# Side-chain swaps in a minibinder against exoenzyme S synthesis protein B

The target was exoenzyme S synthesis protein B from Arsenophonus, possibly a single domain of it: MKHYAILVALCCLNGCIHYQPNDPLQKVVTGKVTMPVRLYKTAEVNIRFYAQTNGRLLLINHLQYRLDLLPLAFTFTASEIYQAQQKIYLQATLAWSDSQFIQATYQQVIENKKKLTINLQPKPCFPDCQY

The starting design was a 76-residue minibinder: NLYSEEEQDRLERRAERIERALRRYRRQLRRRGVSANFTLFLVRGRFHARIRATASSPRARRFLLRVIVRIRRLLQ

This is the structural model for those sequences.
């Protein structure tokens, strides 16, 4: 192995950490995603945040994670639009990574905009939803 | 299933321990002039941490880098 291959191997050992400097962190939101049943295959979790404007829901943030295990502990920096809202509507979904069909959902008007608890609820067709 | 019931119990407990440790590190970093966010997730049998951070000084950045090394060990 050449020297640059050794450096690549060290980077692979650090592949579990994704560090990004100079992130503006002044308005941090933290959250946790749980579900009362366990995952048996890789899933994609989507968390969507909406503001109500003129009777319509406008998407103002979208988080997406691919994972094998819940709970998920997540953070994000709240935008000015997010911080300005009196009400934020949250929709979270879980689907298997090999499918587009939603297996579990959660919907809530957010009471605490800084600390979120998301308790995904399996649909009656879980784990074999096809609609 | 990706994991046996016993493995899944173990992984869930470990995820909770890691999350608590990350909250402690976040407080330590804040005291040293580093604002940091962590996201913890498990995929393909490995714990991953996404770290977004801003250091107020070169000294704060050096402390952050030491904490990142400790987090890597924690995830293993």
């Amino acid at each position: 192995m050449k020297h640059y291959a050794i450096l690549v191997a060290l980077c692979c050992l650090n592949g579990c950490i994704h560090y990004q400097p100079n992130d503006p962190l002044q308005k941090v939101v933290t959250g946790k995603v749980t579900m009362p049943v366990r995952l048996y295959k890789t899933a994609e979790v989507n968390i969507r945040f909406y503001a109500q404007t003129n009777g319509r829901l406008l998407l103002i943030n979208h988080l997406q994670y691919r994972l094998d295990l819940l709970p998920l502990a997540f953070t994000f920096t709240a935008s000015e639009i997010y911080q300005a809202q009196q009400k934020i509507y949250l929709q979270a979904t879980l689907a298997w990574s090999d499918s587009q069909f939603i297996q579990a959902t959660y919907q809530q008007v957010i009471e605490n905009k800084k600390k979120l608890t998301i308790n995904l609820q399996p649909k009656p067709c879980f784990p074999d939803c096809q609609y | 299933n990706l994991y046996s019931e016993e493995e899944q119990d173990r992984l869930e407990r470990r995820a909770e321990r890691i999350e608590r440790a990350l909250r402690r590190y976040r407080r330590q970093l804040r005291r040293r002039g580093v604002s940091a966010n962590f996201t913890l997730f498990l995929v393909r049998g490995r714990f991953h941490a996404r770290i977004r951070a801003t250091a107020s000084s070169p000294r704060a950045r050096r402390f952050l880098l030491r904490v990142i090394v400790r987090i890597r060990r924690l995830l293993q």

The site on the target combined strands, including Gln64 to Leu67 and Leu72 to Thr77, with loops around Ile17, Arg38 and Asp68. All structures and binding effects described here were computed, and none was measured. Each candidate was made by swapping binder residues in the best design so far, called the template.

## 1. Arg44Gly

Arg44Gly ranked better than the starting design and became the template. The start could not be placed reliably on the target, whereas the new loop glycine made a backbone hydrogen bond to target Asp68. Removing a long side chain may have given the loop room or flexibility to approach.

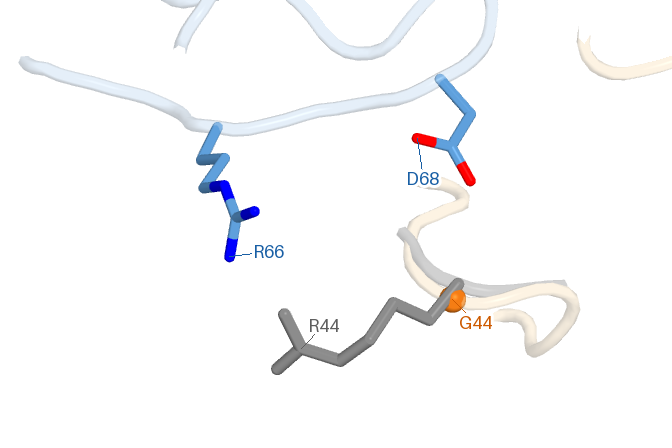
Arg44Gly, with the old side chain in gray, the new residue in orange, and target Arg66 and Asp68 in blue. In every panel, a dashed line is a polar contact in that particular model; only those that persist from model to model count as bonds in the text.

## 2. Glu5Leu

Glu5Leu left the ranking about the same, so the template stayed. In the first helix, leucine packed against target Arg38, which glutamate had only grazed. However, binder Asp9 and Glu12 lost their salt bridges to that arginine, so the added packing may have been offset by lost charge pairing.

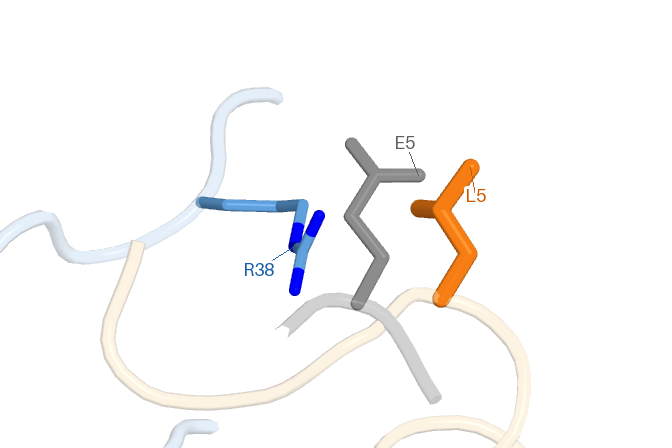
Glu5Leu beside target Arg38.

## 3. Glu19Ala, Phe41Glu and Ile68Glu

With Glu19Ala, Phe41Glu and Ile68Glu, the candidate came out far behind in the prediction and had no dependable pose. The old residues had made only light contacts: Glu19 with target Ala73, Phe41 with a patch including target Leu67 and Leu72, and Ile68 with target Ile17 and Tyr19. Putting charges near these nonpolar surfaces was plausibly costly, though no swap was isolated.

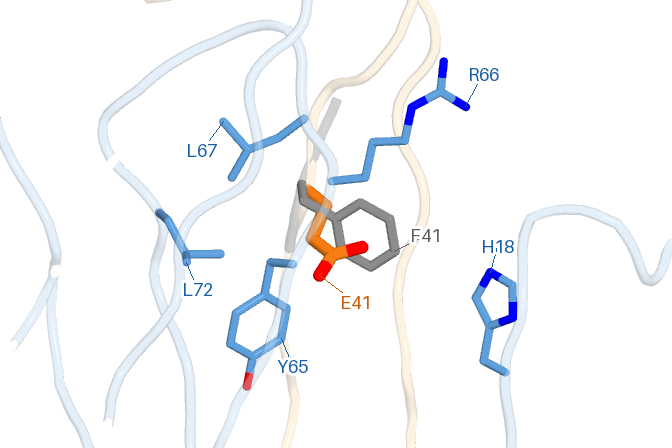
Phe41Glu laid onto the template's pose, near target Tyr65, Leu67 and Leu72.

## 4. Tyr3Met, Asn37Gly and Val43Ile

Tyr3Met, Asn37Gly and Val43Ile together ranked about level with the template and were not kept. Methionine lost the tyrosine's hydrogen bond to target Asp68, and glycine gave up most of the packing on target Val28 and Thr75. Isoleucine preserved valine's contacts with target Arg66 and Leu67. New contacts elsewhere, such as binder Leu75 against target Ile17, may have compensated.

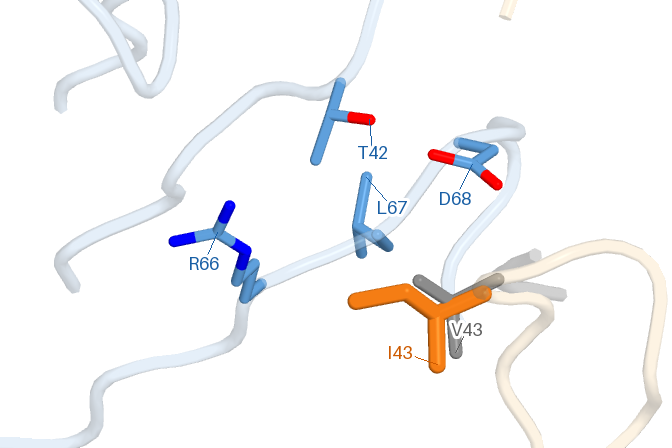
Val43Ile with target Arg66, Leu67 and Asp68.

## 5. Phe41Glu and Leu75Glu

Pairing Phe41Glu with Leu75Glu ranked far worse, leaving no trustworthy placement. Binder Leu75, in the second helix, had brushed target Cys16 and Ile17. Both candidates carrying Phe41Glu lost their pose, which suggested that this first-strand position needed a nonpolar side chain, although each also put a glutamate in the second helix.

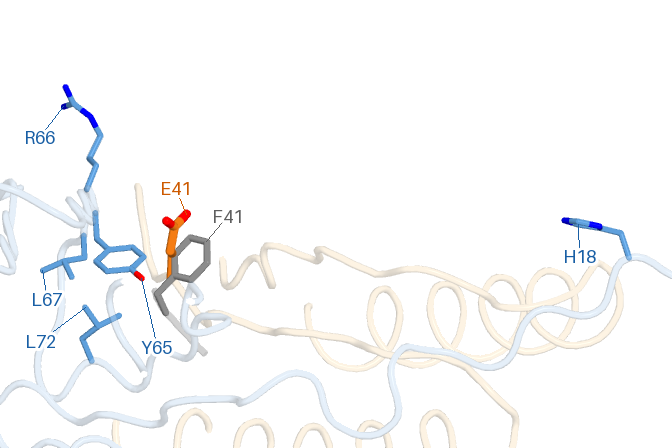
Phe41Glu among target His18, Tyr65, Leu67 and Leu72.

## 6. Leu2Glu, Glu7Gln and Thr54Arg

The modelled interaction got weaker with Leu2Glu, Glu7Gln and Thr54Arg. In the binder's N-terminal loop, Leu2 had shared a backbone hydrogen bond with target Tyr40 and rested against target Lys41 and Asp68. Glutamate kept none of this, perhaps repelled by the aspartate. Binder position 7 had no lasting contact either way, and Arg54 gained packing on target Asp23. The effects could not be separated.

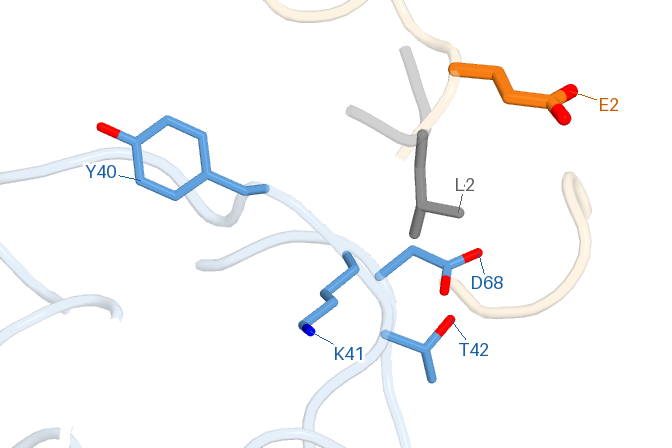
Leu2Glu near target Tyr40, Lys41 and Asp68.

## 7. Leu2Pro, Thr39Ala and Ile51Val

Leu2Pro, Thr39Ala and Ile51Val came out roughly even with the template, which was retained. Proline lost the leucine's contacts, though binder Asn1 took over the backbone bond to target Tyr40. Alanine still lay against target Tyr65 and Phe74 but lacked threonine's hydrogen bond to the target Thr75 backbone. In the second strand, valine kept target Ile17 while losing packing on Tyr19 and backbone pairing with His18 and Gln20.

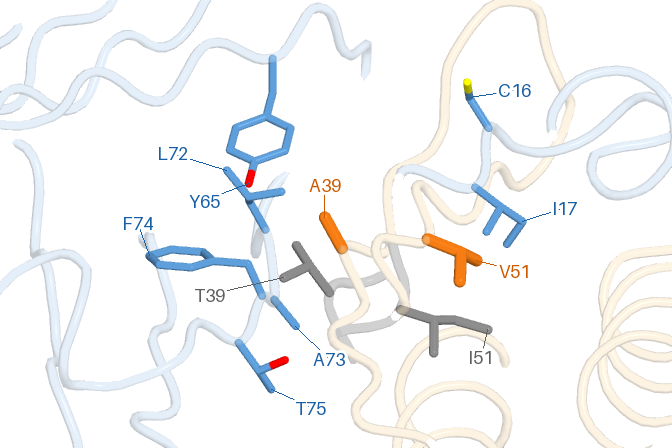
Ile51Val and Thr39Ala with target Ile17, Tyr65, Phe74 and Thr75.

## 8. Leu2Pro

On its own, Leu2Pro ranked worse. Binder Asn1 again picked up the bond to target Tyr40, but the leucine's packing was gone. Proline has no backbone NH and little reach, which probably suited this spot poorly. By comparison, the other two swaps in candidate 7 appeared to have jointly offset that cost.

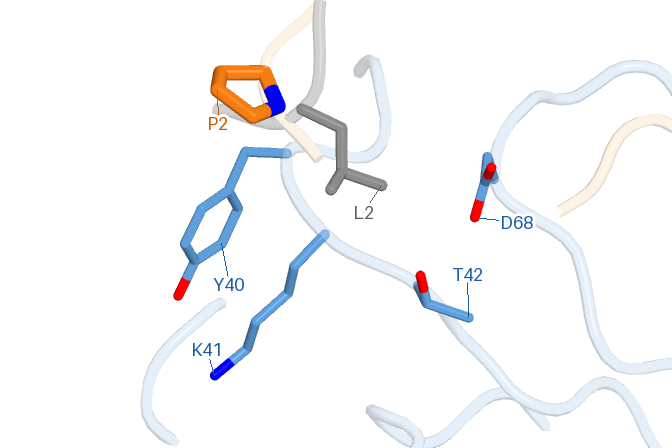
Leu2Pro beside target Tyr40, Lys41, Thr42 and Asp68.

## 9. Glu12Met, Val43Gln and Ile51Val

The combination of Glu12Met, Val43Gln and Ile51Val fell far behind in the prediction, with no reliable pose. It removed an acid that had paired with target Arg38 and put a polar amide where valine had met target Arg66 and Leu67. Since Ile51Val had been tolerated in candidate 7, the other two were the likelier causes.

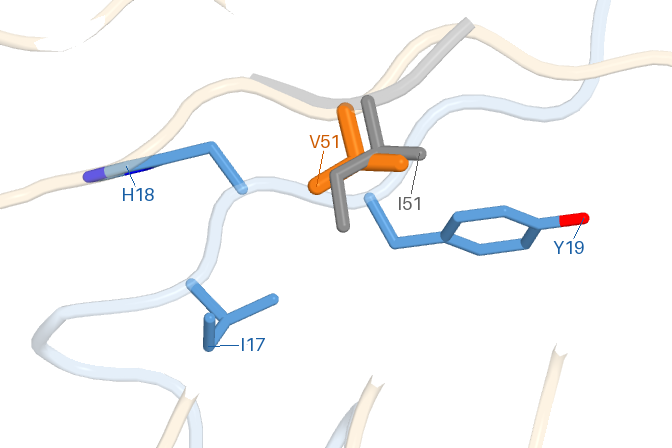
Ile51Val alongside target Ile17, His18 and Tyr19.

## 10. Gln8Met and Ala53Trp

Gln8Met with Ala53Trp made the modelled interaction stronger, and both entered the template. In the first helix, methionine gave up hydrogen bonds to target Arg38 and Leu39 but packed against Arg38 and Leu69. In the second strand, tryptophan kept alanine's backbone pairing with target Gln20 and Asn22 and added packing across Tyr19, Gln20 and Pro21. Greater nonpolar burial at either position could explain the gain.

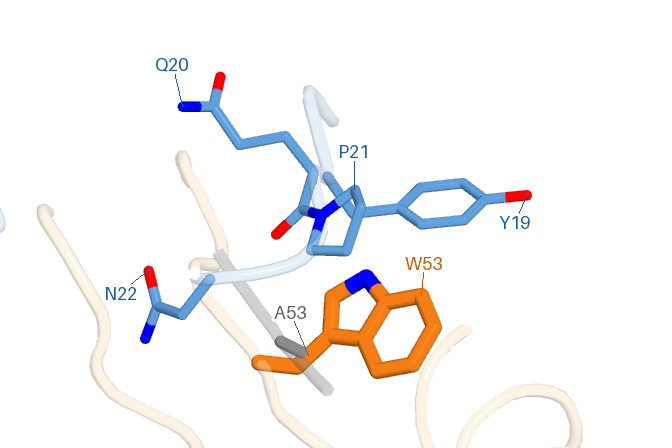
Ala53Trp with target Tyr19, Gln20, Pro21 and Asn22.

## 11. Asp9Glu

Asp9Glu came out behind in the prediction. Aspartate had formed a salt bridge with target Arg38, but glutamate hardly touched it, and binder Glu5 lost its own bridge there. The charge was unchanged, so the extra methylene probably disturbed the geometry.

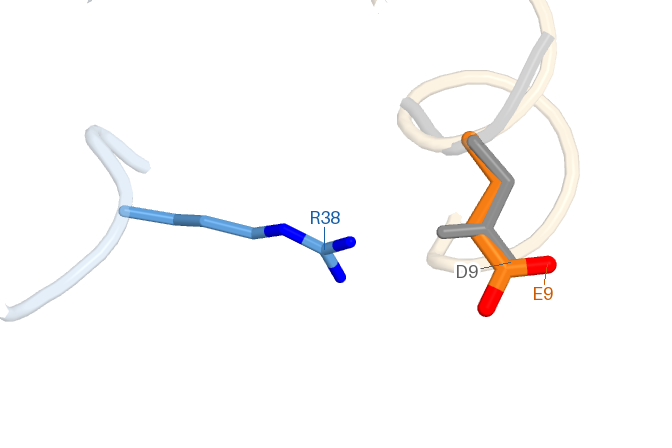
Asp9Glu next to target Arg38.

## 12. Thr39Ala, Leu42Val and Ser56Arg

Thr39Ala, Leu42Val and Ser56Arg ranked far better and were all carried forward. On the first strand, alanine kept only the packing on target Tyr65, while valine retained the backbone bond to target Asp68 and packing on Leu69. Binder position 56, in a loop, had no persistent contact before or after.

The binder shifted, bringing its Tyr3 against target Leu69 and breaking the salt bridges from its Asp9 and Glu12 to target Arg38. Smaller strand side chains may have allowed a better seat, but the contacts did not clearly explain so large a gain.

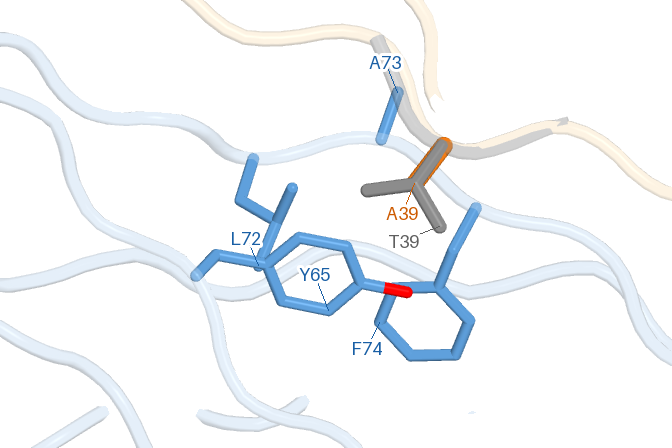
Thr39Ala near target Tyr65 and Phe74, with the old binder laid onto the new pose.

## 13. Thr54Ile

Thr54Ile ranked far worse, and the binder could no longer be placed with confidence. This second-strand threonine had no stable target contact in the template, so the contacts offered no explanation.

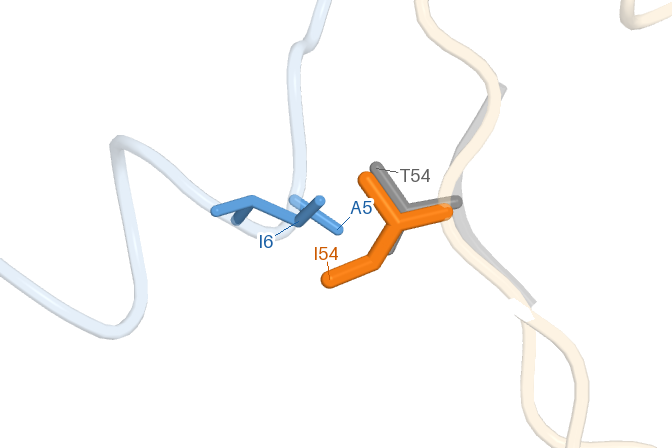
Thr54Ile laid onto the template's pose, with target Ala5 and Ile6.

## 14. Leu2Ala, Leu11Gln and Arg30Asn

After Leu2Ala, Leu11Gln and Arg30Asn, the modelled interaction was far weaker. Alanine only skimmed target Tyr40, where leucine had packed against Tyr40, Lys41 and Asp68. In the first helix, glutamine maintained contact with target Leu69, but asparagine lost the arginine's contact with target Leu25. The pose also moved. The result fitted a need for bulk at binder position 2 without isolating it.

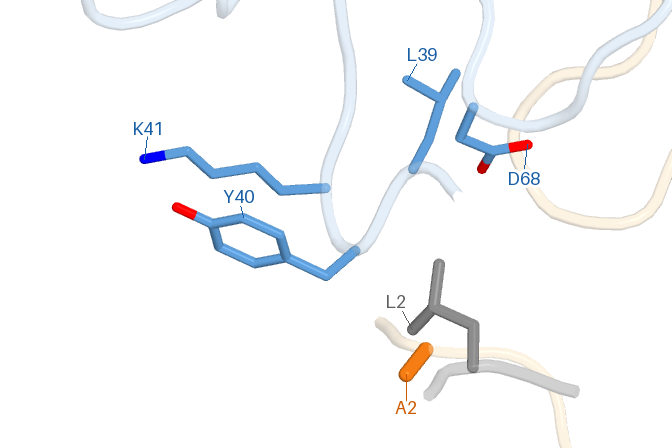
Leu2Ala near target Leu39, Tyr40, Lys41 and Asp68.

## 15. Leu2Trp, Arg23Tyr and Arg26Leu

Leu2Trp, Arg23Tyr and Arg26Leu came out ahead in the prediction and formed the new template. Tryptophan, with its broad ring and NH donor, covered target Leu39 through Thr42 plus Asp68 and hydrogen-bonded to the Leu39 backbone. In the first helix, tyrosine reached target Thr30 and Thr75 from a previously idle position, while leucine lost the arginine's packing on target Val28.

The pose shifted, and binder Asp9 and Glu12 regained their salt bridges to target Arg38. Either aromatic residue, or the restored charge pairing, could have contributed.

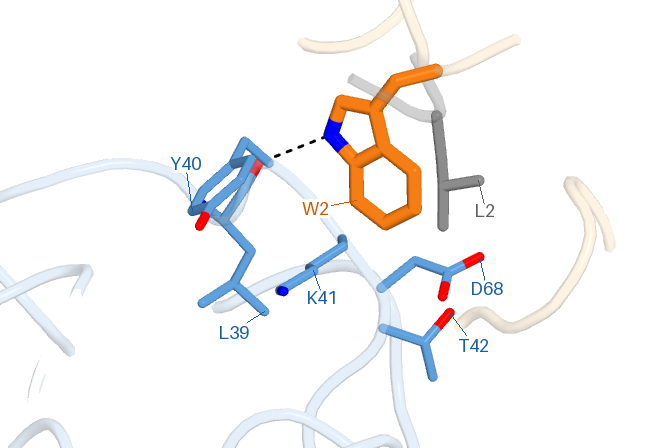
Leu2Trp with target Leu39 through Thr42 and Asp68, the old binder laid onto the new pose.

## 16. Trp2Phe, Tyr3Arg and Arg72Glu

Trp2Phe, Tyr3Arg and Arg72Glu made little difference to the ranking and were not adopted. Phenylalanine held on to target Tyr40, Lys41 and Asp68 but lost Leu39 and Thr42. Binder Arg3 formed a salt bridge with target Asp68, while Glu72 lost the arginine's contact with target Leu13. The new charge pair may have balanced the reduced packing.

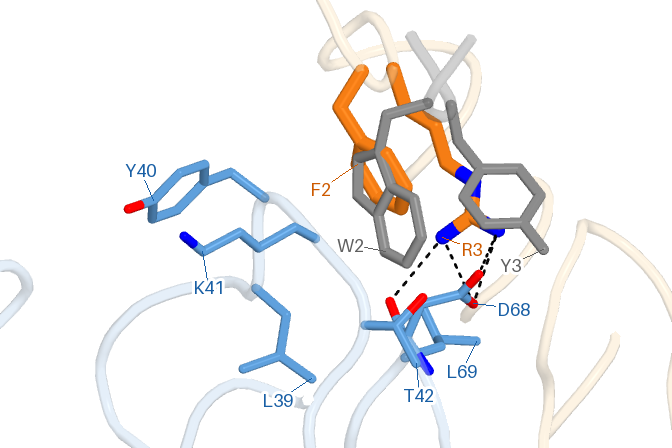
Trp2Phe and Tyr3Arg beside target Tyr40, Lys41 and Asp68.

## 17. Ala39Leu

Ala39Leu put the candidate far behind in the prediction. Leucine touched more of the target, adding Leu72 and Phe74 to Tyr65, but the binder moved. Despite new backbone bonds from its Ala49, its Tyr23 lost packing on target Thr75, its Phe41 on target Leu67, and its Arg50 lost a hydrogen bond to target Gln64. The larger side chain probably wedged the first strand out of position.

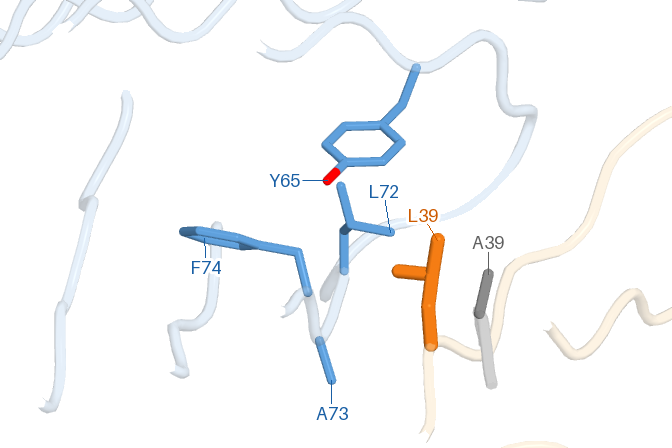
Ala39Leu among target Tyr65, Leu72, Ala73 and Phe74.

## 18. Gly44Tyr, Ala49Met and Arg52Asp

Gly44Tyr, Ala49Met and Arg52Asp together ranked far worse. Tyrosine kept the backbone bond to target Asp68, methionine lost a faint contact with target Cys12, and aspartate lost the arginine's salt bridge to target Glu80. The pose shifted, and binder Trp2 lost target Leu39 and Thr42. Charge reversal was a plausible cause, though added bulk at the other positions could also have mattered.

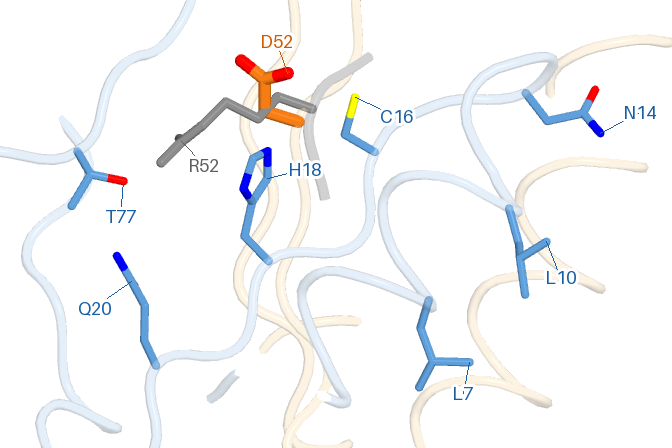
Arg52Asp with target Cys16, His18, Gln20 and Thr77.

## The best design and what the predictions favor

Candidate 15 was the best overall and ranked far better than the start, with a confidently predicted interface. It carried Leu2Trp, Gln8Met, Arg23Tyr, Arg26Leu, Thr39Ala, Leu42Val, Arg44Gly, Ala53Trp and Ser56Arg.

Its sequence was: NWYSEEEMDRLERRAERIERALYRYLRQLRRRGVSANFALFVVGGRFHARIRWTARSPRARRFLLRVIVRIRRLLQ

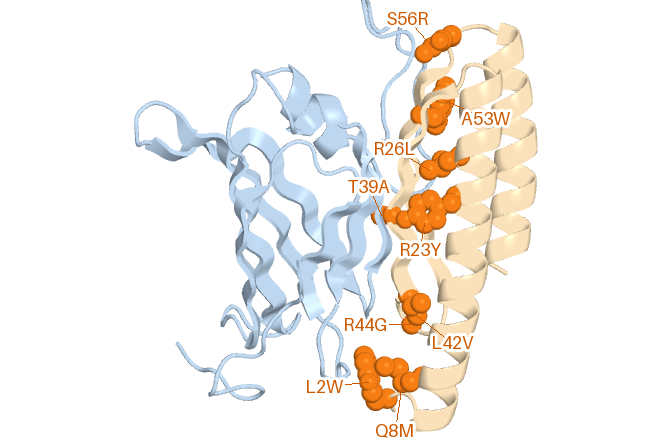
The final complex, with the target in pale blue, the binder in pale orange and side chains that differ from the start as orange spheres.

The predictions favor a binder whose first strand pairs with the target backbone, joining binder Phe38, Leu40 and Val42 to target Thr75, Ala73 and Asp68, respectively. Along this stretch of the binder they favor a small residue at 39, probably nonpolar ones at 41 and 43 against target Leu67, and glycine at 44.

Around that strand, they lean toward a large hydrophobic residue at binder position 2 for the target's Tyr40 loop, and acids facing target Arg38, with aspartate preferred to glutamate at binder position 9. Binder Met8, Tyr23 and Trp53 supply packing and Arg52 pairs with target Glu80, although those positions were changed only in combinations.

The single swaps to avoid, according to the predictions, are proline at binder position 2, glutamate at 9, leucine at 39 and isoleucine at 54. Less direct evidence argues against acids at 2, 41 or 52, alanine at 2 and a polar residue at 43.